Student: The target is a bacterial DUF1330 domain-containing protein.

Target sequence: MSVLVLVQGNPKPDKAEILQQYQQVARAVIGKHGGQPVARGSGIGSLHGAHKWQVGIVIRFPDEASVRAWYADPDYQKVLPLRDQAYGEGELEITMFQE

Starting minibinder sequence: SNVEGMSAEEIARAASEIEAEIEEMLAEGDPFDPRADELVDLALKLFHHKNVSPETKRHLPALLYILAIDYGPV

Predicted structure:
């Protein structure tokens, strides 16, 4: 059963190079584990709740095991410090949903 | 792409061409446009190039940011 990963984030504009370094690795590892982006959009405001997300992305994976293999992949784990620099505390959420 | 021998003026022109390509991609509205990866790769090479002018080095991060938020994976 496919799993949808929802990404909501507010990347820092002054960290563009660091964000790209993170994203190049993230893209490669997501692809390695069968993740395929299926939707994305730019934030246009909030109807309810405290967060105003700038980026929303939906990625489909073959199953939950594939999502967890991506997240645990040593190559991905190595770039998490770059991710933390590109996003502030509480400015990135990555959640899974059974399709 | 090999950018090794580019002058500061050639790098600035290439950065302007990247910007124009991004504007065209945004107007077309395909969030999965395959050109994005190539433009990221080129923009990073220009940003780190020994001959990049200070003005171009200040401009390229804005292009990289747009590419990240409109076309990046996470």

Tutor: Every structure and outcome here is a computed prediction rather than a measurement.

Student: In the first trial, binder A68 in helix 3 rests against target L19, and terminal V74 against target V7 and Y22. Does A68->H/V74->H strengthen the binder's hold?

Tutor: No, predicted binding gets weaker, and the starting design remains the current lead. The variant has no reliable placement. Larger, polar histidines may suit these hydrophobic spots poorly, though either could be responsible.

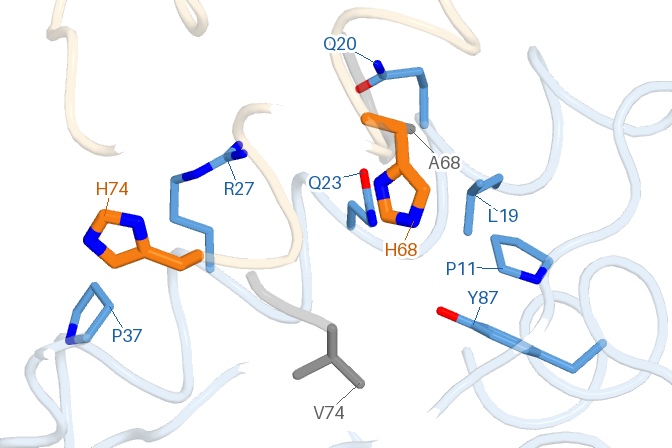
A68->H/V74->H is overlaid on the earlier pose near target L19, Q23 and Y87, with old side chains gray, new ones orange and target residues blue. Here and below, any dashes link polar atoms that lie close in one sampled model; only those that persist from model to model count as bonds in the text.

Student: In helix 3, binder Y65 lies against target P11, K12, P13 and A16, hydrogen-bonding to Q54 and the P11 backbone. Binder Y71 grazes target R27 and R40. In which direction does Y65->Q/Y71->N push binding?

Tutor: Downward, in the prediction, with no dependable bound arrangement. Polar glutamine may cover the target's proline-rich patch less well.

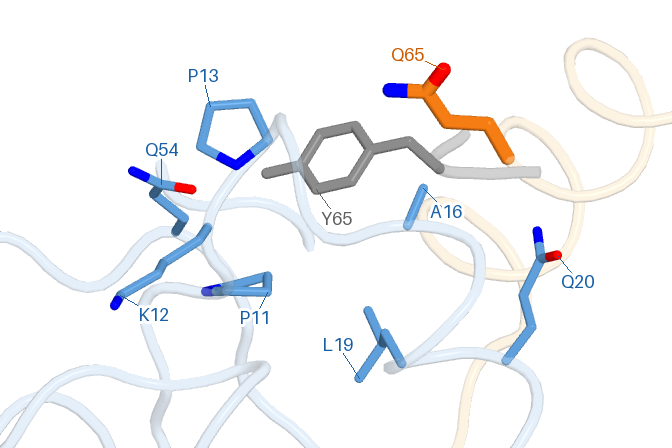
Y65->Q is shown beside target P11, P13 and Q54.

Student: Binder H48 in helix 2 touches and hydrogen-bonds to target E17, while binder Y65 covers that proline patch. Should H48->R/Y65->R go into affinity maturation?

Tutor: No, it is predicted to undermine binding. The new contacts are uncertain, but a charge on that largely nonpolar patch could be costly.

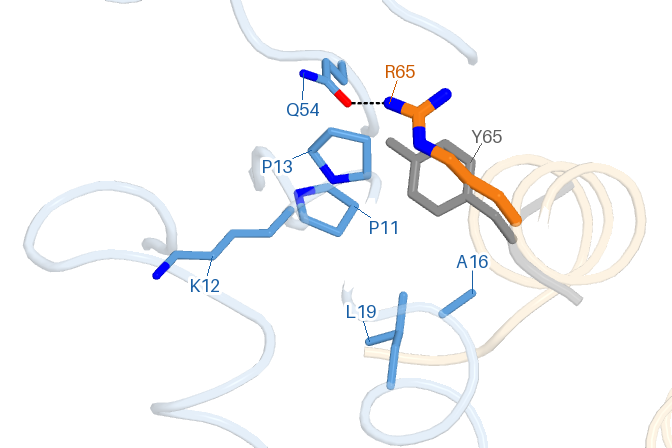
Y65->R is shown near target P11, P13 and L19.

Student: Binder N-to-C order puts D70 late in helix 3 and P73 in the tail. D70 hydrogen-bonds to target S42 and, through backbone, R40; P73 touches target Q23 and R27. Does D70->N/P73->Y improve, impair or maintain binding?

Tutor: It likely improves it, by the prediction, and becomes the current lead. N70 keeps only the R40 bond, while Y73 lies against target R27, I30 and P37. The ring's hydrophobic reach may help, though the two changes are not separated.

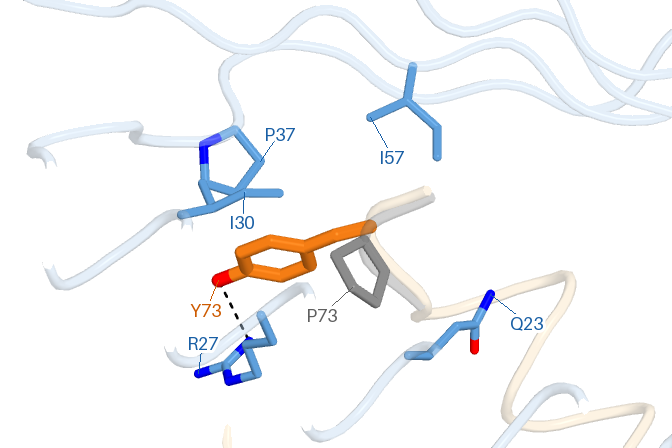
P73->Y is shown with target R27, I30 and P37.

Student: Binder Y65 still covers the proline patch, and A68 now touches target L19 and Q20. Tag Y65->S/A68->M as better, worse or tie.

Tutor: Worse, by a large predicted margin, with no trustworthy placement. Serine may leave the patch bare, methionine may crowd alanine's spot, or both.

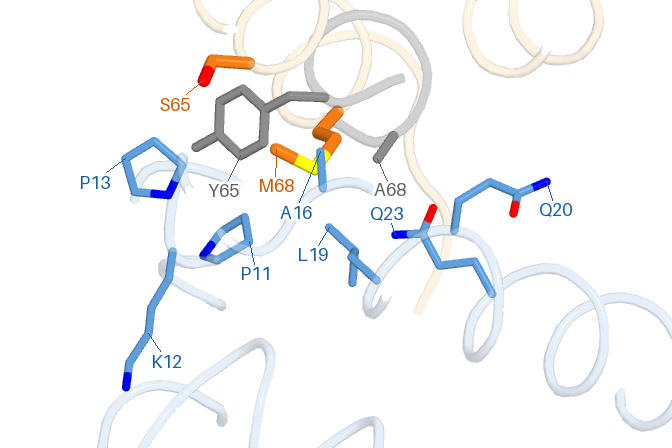
Y65->S/A68->M is shown near target P11, P13, L19 and Q20.

Student: Binder L44 in helix 2 leans on target Q20, as does binder A68. After L44->N/A68->Y, how well does it bind?

Tutor: Far less well, the prediction suggests, and its position is unresolved. Every enlargement of A68 so far accompanies a loss, hinting at limited room, but none comes alone.

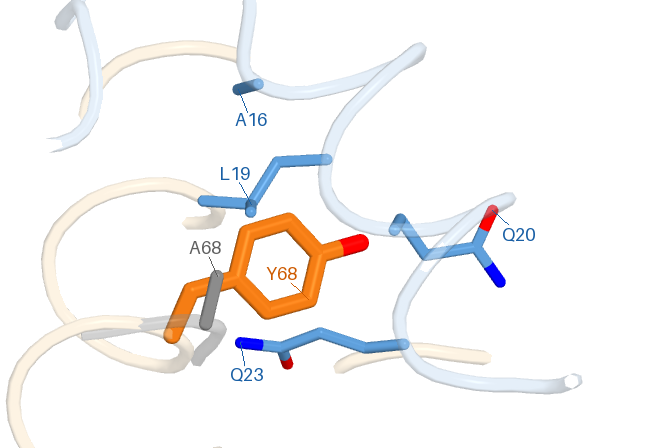
A68->Y is shown beside target L19, Q20 and Q23.

Student: In the current lead, H48 only brushes target Q21, and Y71 target R40. Does H48->Q/Y71->D strengthen the hold?

Tutor: No, computed binding weakens. Yet Q48 hydrogen-bonds to target E17, binder L44 reaches E17 too, and binder Y73 gains a backbone hydrogen bond with target Q23. These contacts don't explain the decline.

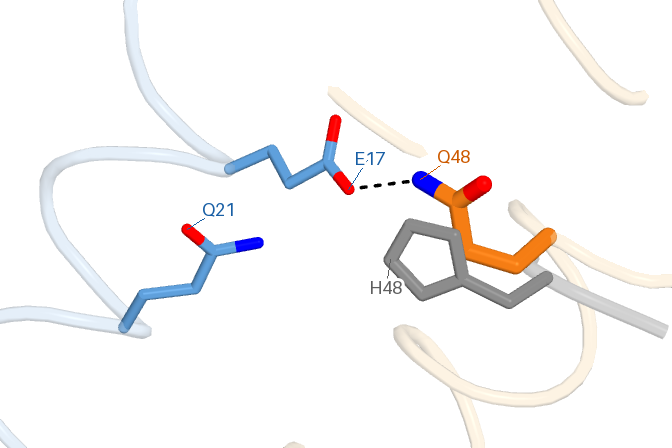
H48->Q is shown with target E17 and Q21.

Student: Binder loop residue F32 lies on target strand residues P37, V38 and A39, and D37 in helix 2 forms a salt bridge with target R27. Which way does F32->E/D37->K push binding?

Tutor: Downward, as modelled. E32 pairs with target R40, but K37 finds no lasting partner, and binder V40, L44 and Y65 each lose some packing. The new salt bridge apparently cannot replace the ring and the original charge pair.

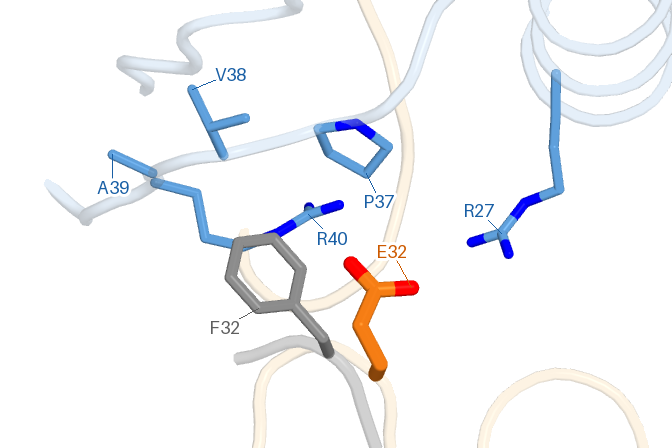
F32->E is shown beside target P37, V38, A39 and R40.

Student: Binder N70 has a backbone hydrogen bond with target R40, which binder Y71 skims. Should N70->Q/Y71->L be carried forward?

Tutor: No, it is expected to undermine binding severely. No reliable complex emerges, so the cause is unclear.

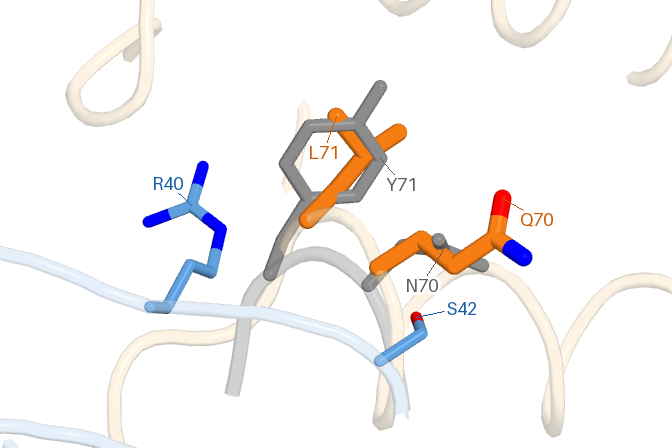
N70->Q/Y71->L is shown with target R40 and S42.

Student: Binder P61 in helix 3 grazes target A16 and E17, while Y73 covers target R27, I30 and P37. Estimate the effect of P61->N/Y73->P.

Tutor: It likely maintains predicted binding, so the current lead stays. N61 hydrogen-bonds to the backbone of target P13, and P73 returns to target Q23 and R27. A gain at one site may offset a loss at the other.

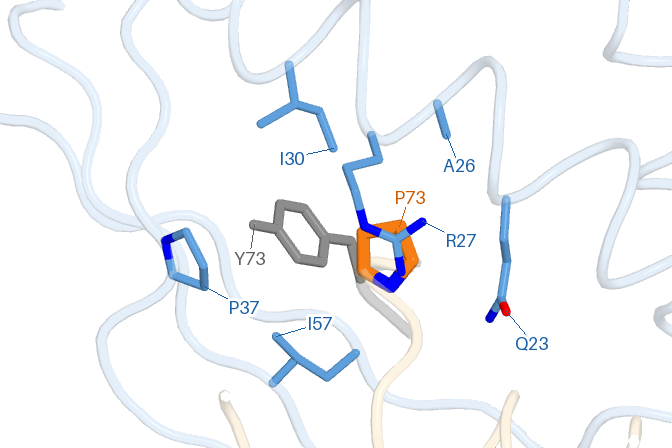
Y73->P is shown near target Q23, R27, I30 and P37.

Student: Binder F47 in helix 2 rests on target E17, and Y65 on the proline patch. Is F47->Y/Y65->I better, worse or a tie?

Tutor: Much worse in the prediction, without a settled placement. Isoleucine branches near the backbone and may fit the patch badly, though the added hydroxyl at binder position 47 could also matter.

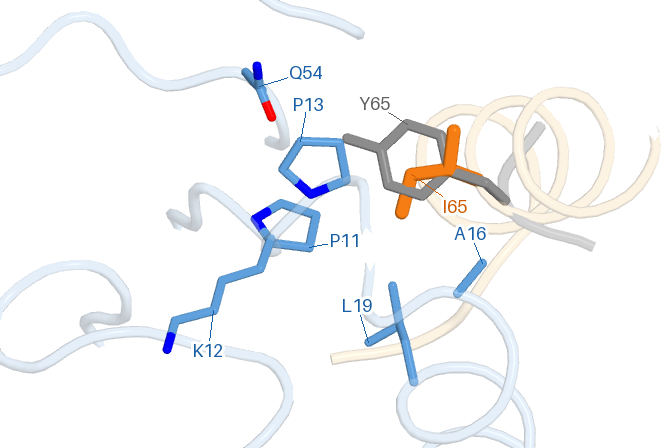
Y65->I is shown beside target P11, P13 and A16.

Student: Binder L44 touches target Q20, while I69 in helix 3 touches target V55 and has a backbone hydrogen bond with R40. How well does it bind after L44->V/I69->L?

Tutor: Probably less well, as modelled. L69 touches target P11 and V55, and binder N70 bonds to target S42, but position 69 loses its R40 bond, V44 loses steady contact, and other packing thins. Side-chain shape seems to matter even among hydrophobic residues.

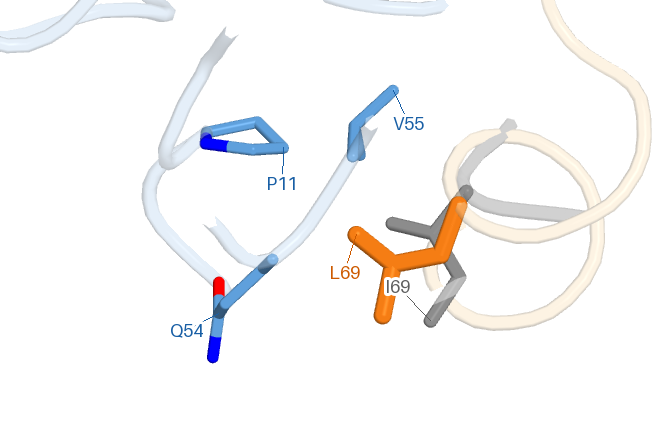
I69->L is shown with target P11, Q54 and V55.

Student: Binder H48 and Y71 still hardly reach target Q21 and R40, respectively. Does H48->T/Y71->Q tighten the hold?

Tutor: No, predicted binding is weaker. T48 skims target E17, Q71 skims target R27 and R40, and binder L44 gains contact with E17. Nothing there clearly accounts for the loss.

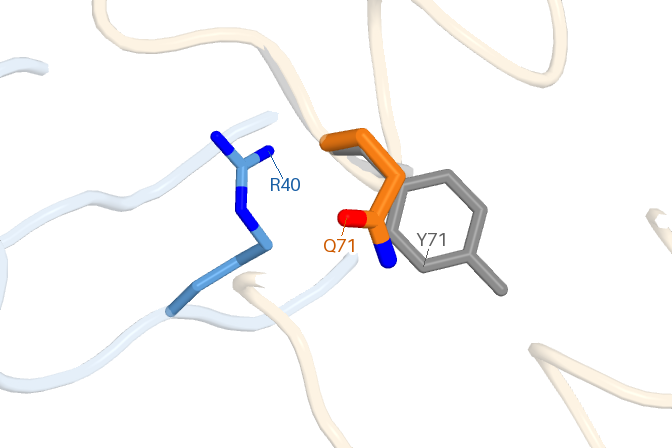
Y71->Q is shown beside target R40.

Student: Binder F32 lies along target P37 to A39, F47 on target E17, and I69 on target V55. Where does F32->Y/F47->W/I69->M push binding?

Tutor: Sharply downward, in the prediction, leaving no credible bound arrangement. Larger or longer side chains may disturb the fit, but no single change can be blamed.

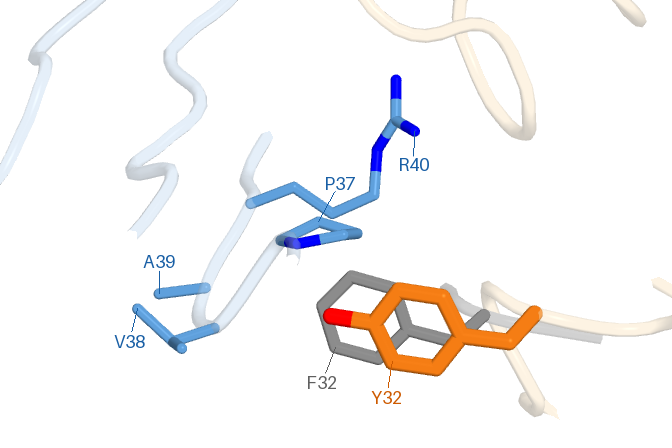
F32->Y is shown near target P37, V38, A39 and R40.

Student: Binder H48 brushes target Q21, and P61 brushes target A16 and E17. Should H48->N/P61->N go into affinity maturation?

Tutor: Yes, it is predicted to boost binding greatly, and becomes the current lead. N48 only grazes target E17, but N61 hydrogen-bonds to the backbones of target P13 and A16 and touches D14. Contacts also shift elsewhere, with binder P31 gaining a backbone bond with target R40. The N61 amide plausibly anchors the target loop, though N48 may contribute.

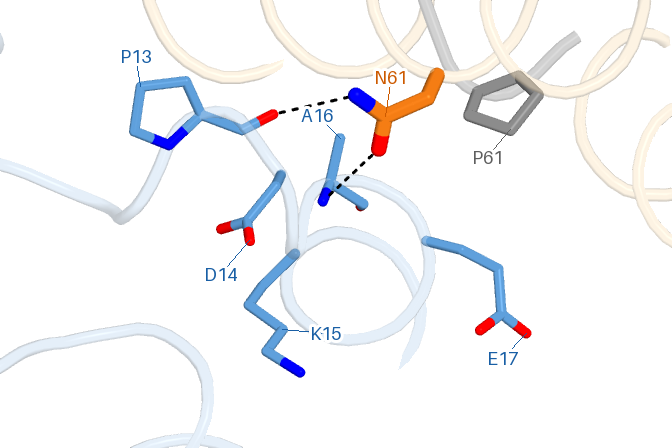
P61->N is shown with target P13, D14 and A16.

Student: Binder D37 keeps its salt bridge to target R27, and Y65 touches target P11, K12 and P13. Estimate whether D37->E/Y65->W improves, impairs or maintains binding.

Tutor: It likely impairs predicted binding, and heavily. W65 keeps those contacts and adds target Q54, but E37 loses the bridge, and binder N61 lets go of target D14 and A16. The extra length or bulk may displace these anchors.

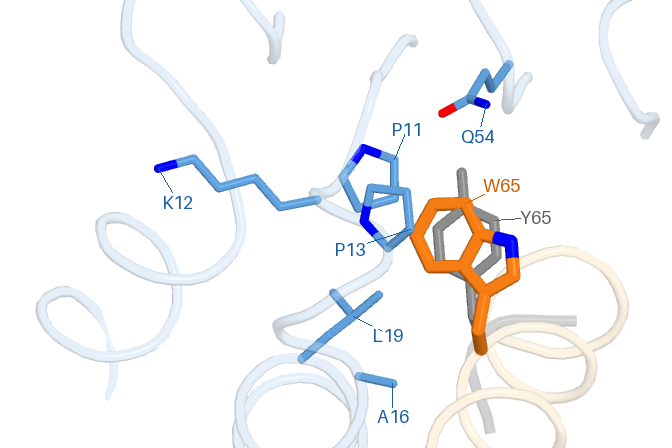
Y65->W is shown beside target P11, K12, P13 and Q54.

Student: Binder L44 now touches target E17 and Q20, and binder F47 also touches E17. How would you tag L44->I/F47->M?

Tutor: Worse, by a wide computed margin. M47 still meets E17, but I44 scarcely reaches either partner. Despite new backbone bonds elsewhere, binder N61 again loses target D14 and A16. Leucine's reach may help seat helix 2.

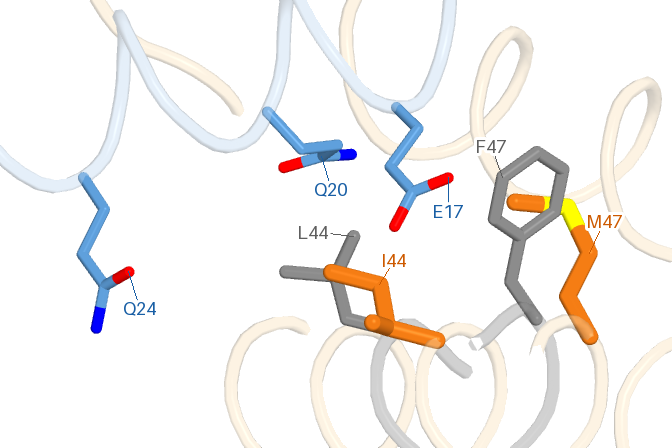
L44->I/F47->M is shown near target E17, Q20 and Q24.

Student: Binder E38 in helix 2 and R58 in helix 3 have no persistent target contact, while Y65 touches target P11, K12 and P13. After E38->R/R58->E/Y65->M, how well does it bind?

Tutor: Probably better, the prediction says, making this the current lead. M65 lies against target P11, P13, A16 and L19. Binder A68 gains a backbone bond with target Q23, and I69 adds target S42 and Q54. Flexible, nonpolar methionine may follow the patch more closely. R38 and E58 stay off the interface, but could act indirectly.

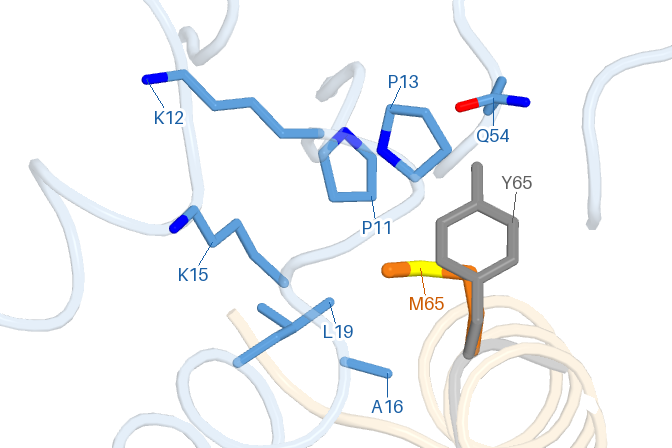
Y65->M is shown with target P11, P13, A16 and L19.

Student: Binder D41 in helix 2 now lacks a stable target partner, and Y71 has a backbone hydrogen bond with target R40. Does D41->V/Y71->F strengthen the hold?

Tutor: No, modelled binding weakens. V41 finds no partner and F71 merely grazes R40, although binder V74 gains target I30. Losing the backbone bond may contribute.

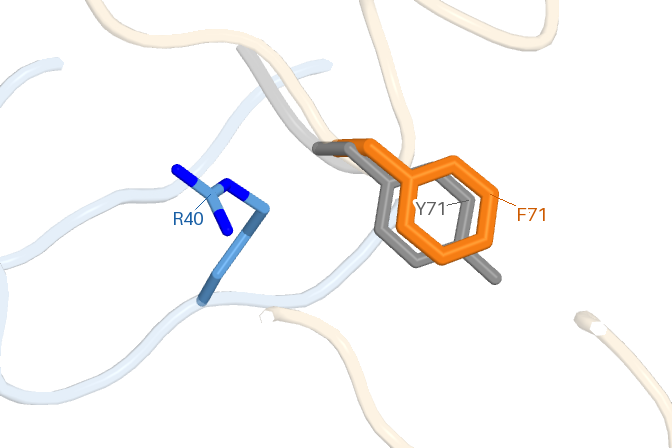
Y71->F is shown beside target R40.

Student: Which design is best overall?

Tutor: The one carrying E38->R/H48->N/R58->E/P61->N/Y65->M/D70->N/P73->Y. It is predicted to bind far better than the start, with a confidently modelled interface.

Final sequence: SNVEGMSAEEIARAASEIEAEIEEMLAEGDPFDPRADRLVDLALKLFNHKNVSPETKEHLNALLMILAINYGYV

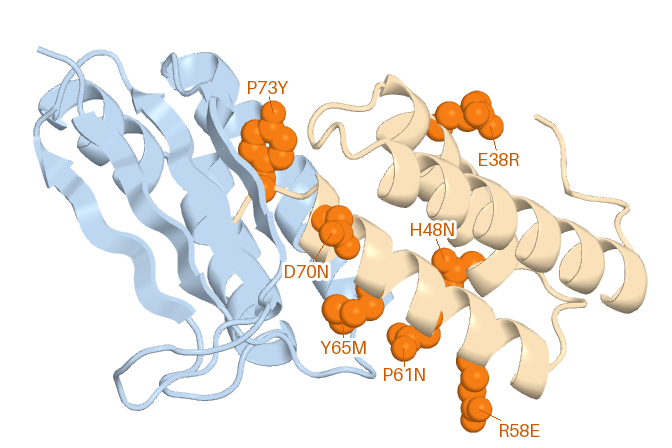
The final complex shows the target in pale blue and the binder in pale orange, with side chains that differ from the start as orange spheres.

Student: What does this target want from a binder?

Tutor: Along binder helix 3, the predictions favor asparagine at 61 to bond with the target's P13 and A16 backbone, flexible methionine at 65 for the proline patch, small alanine at 68 against target L19, and isoleucine at 69 against target V55. Binder N70 bonds to target S42, while binder P31, Y71 and G72 make backbone bonds with target R40. In the tail, they favor aromatic Y73 over target R27, I30 and P37, and hydrophobic V74 among target V7, Y22, W70 and I94.

Elsewhere, they favor binder F32 on the target strand, a short acidic D37 facing target R27, and L44, F47 and polar N48 around target E17.

They disfavor bulk at binder position 68, replacing Y71, and glutamine, arginine, serine, isoleucine or tryptophan at 65. Even conservative swaps at 32, 37, 44, 47 and 69 accompany losses. Since the changes always come in groups, each single-position preference remains an inference.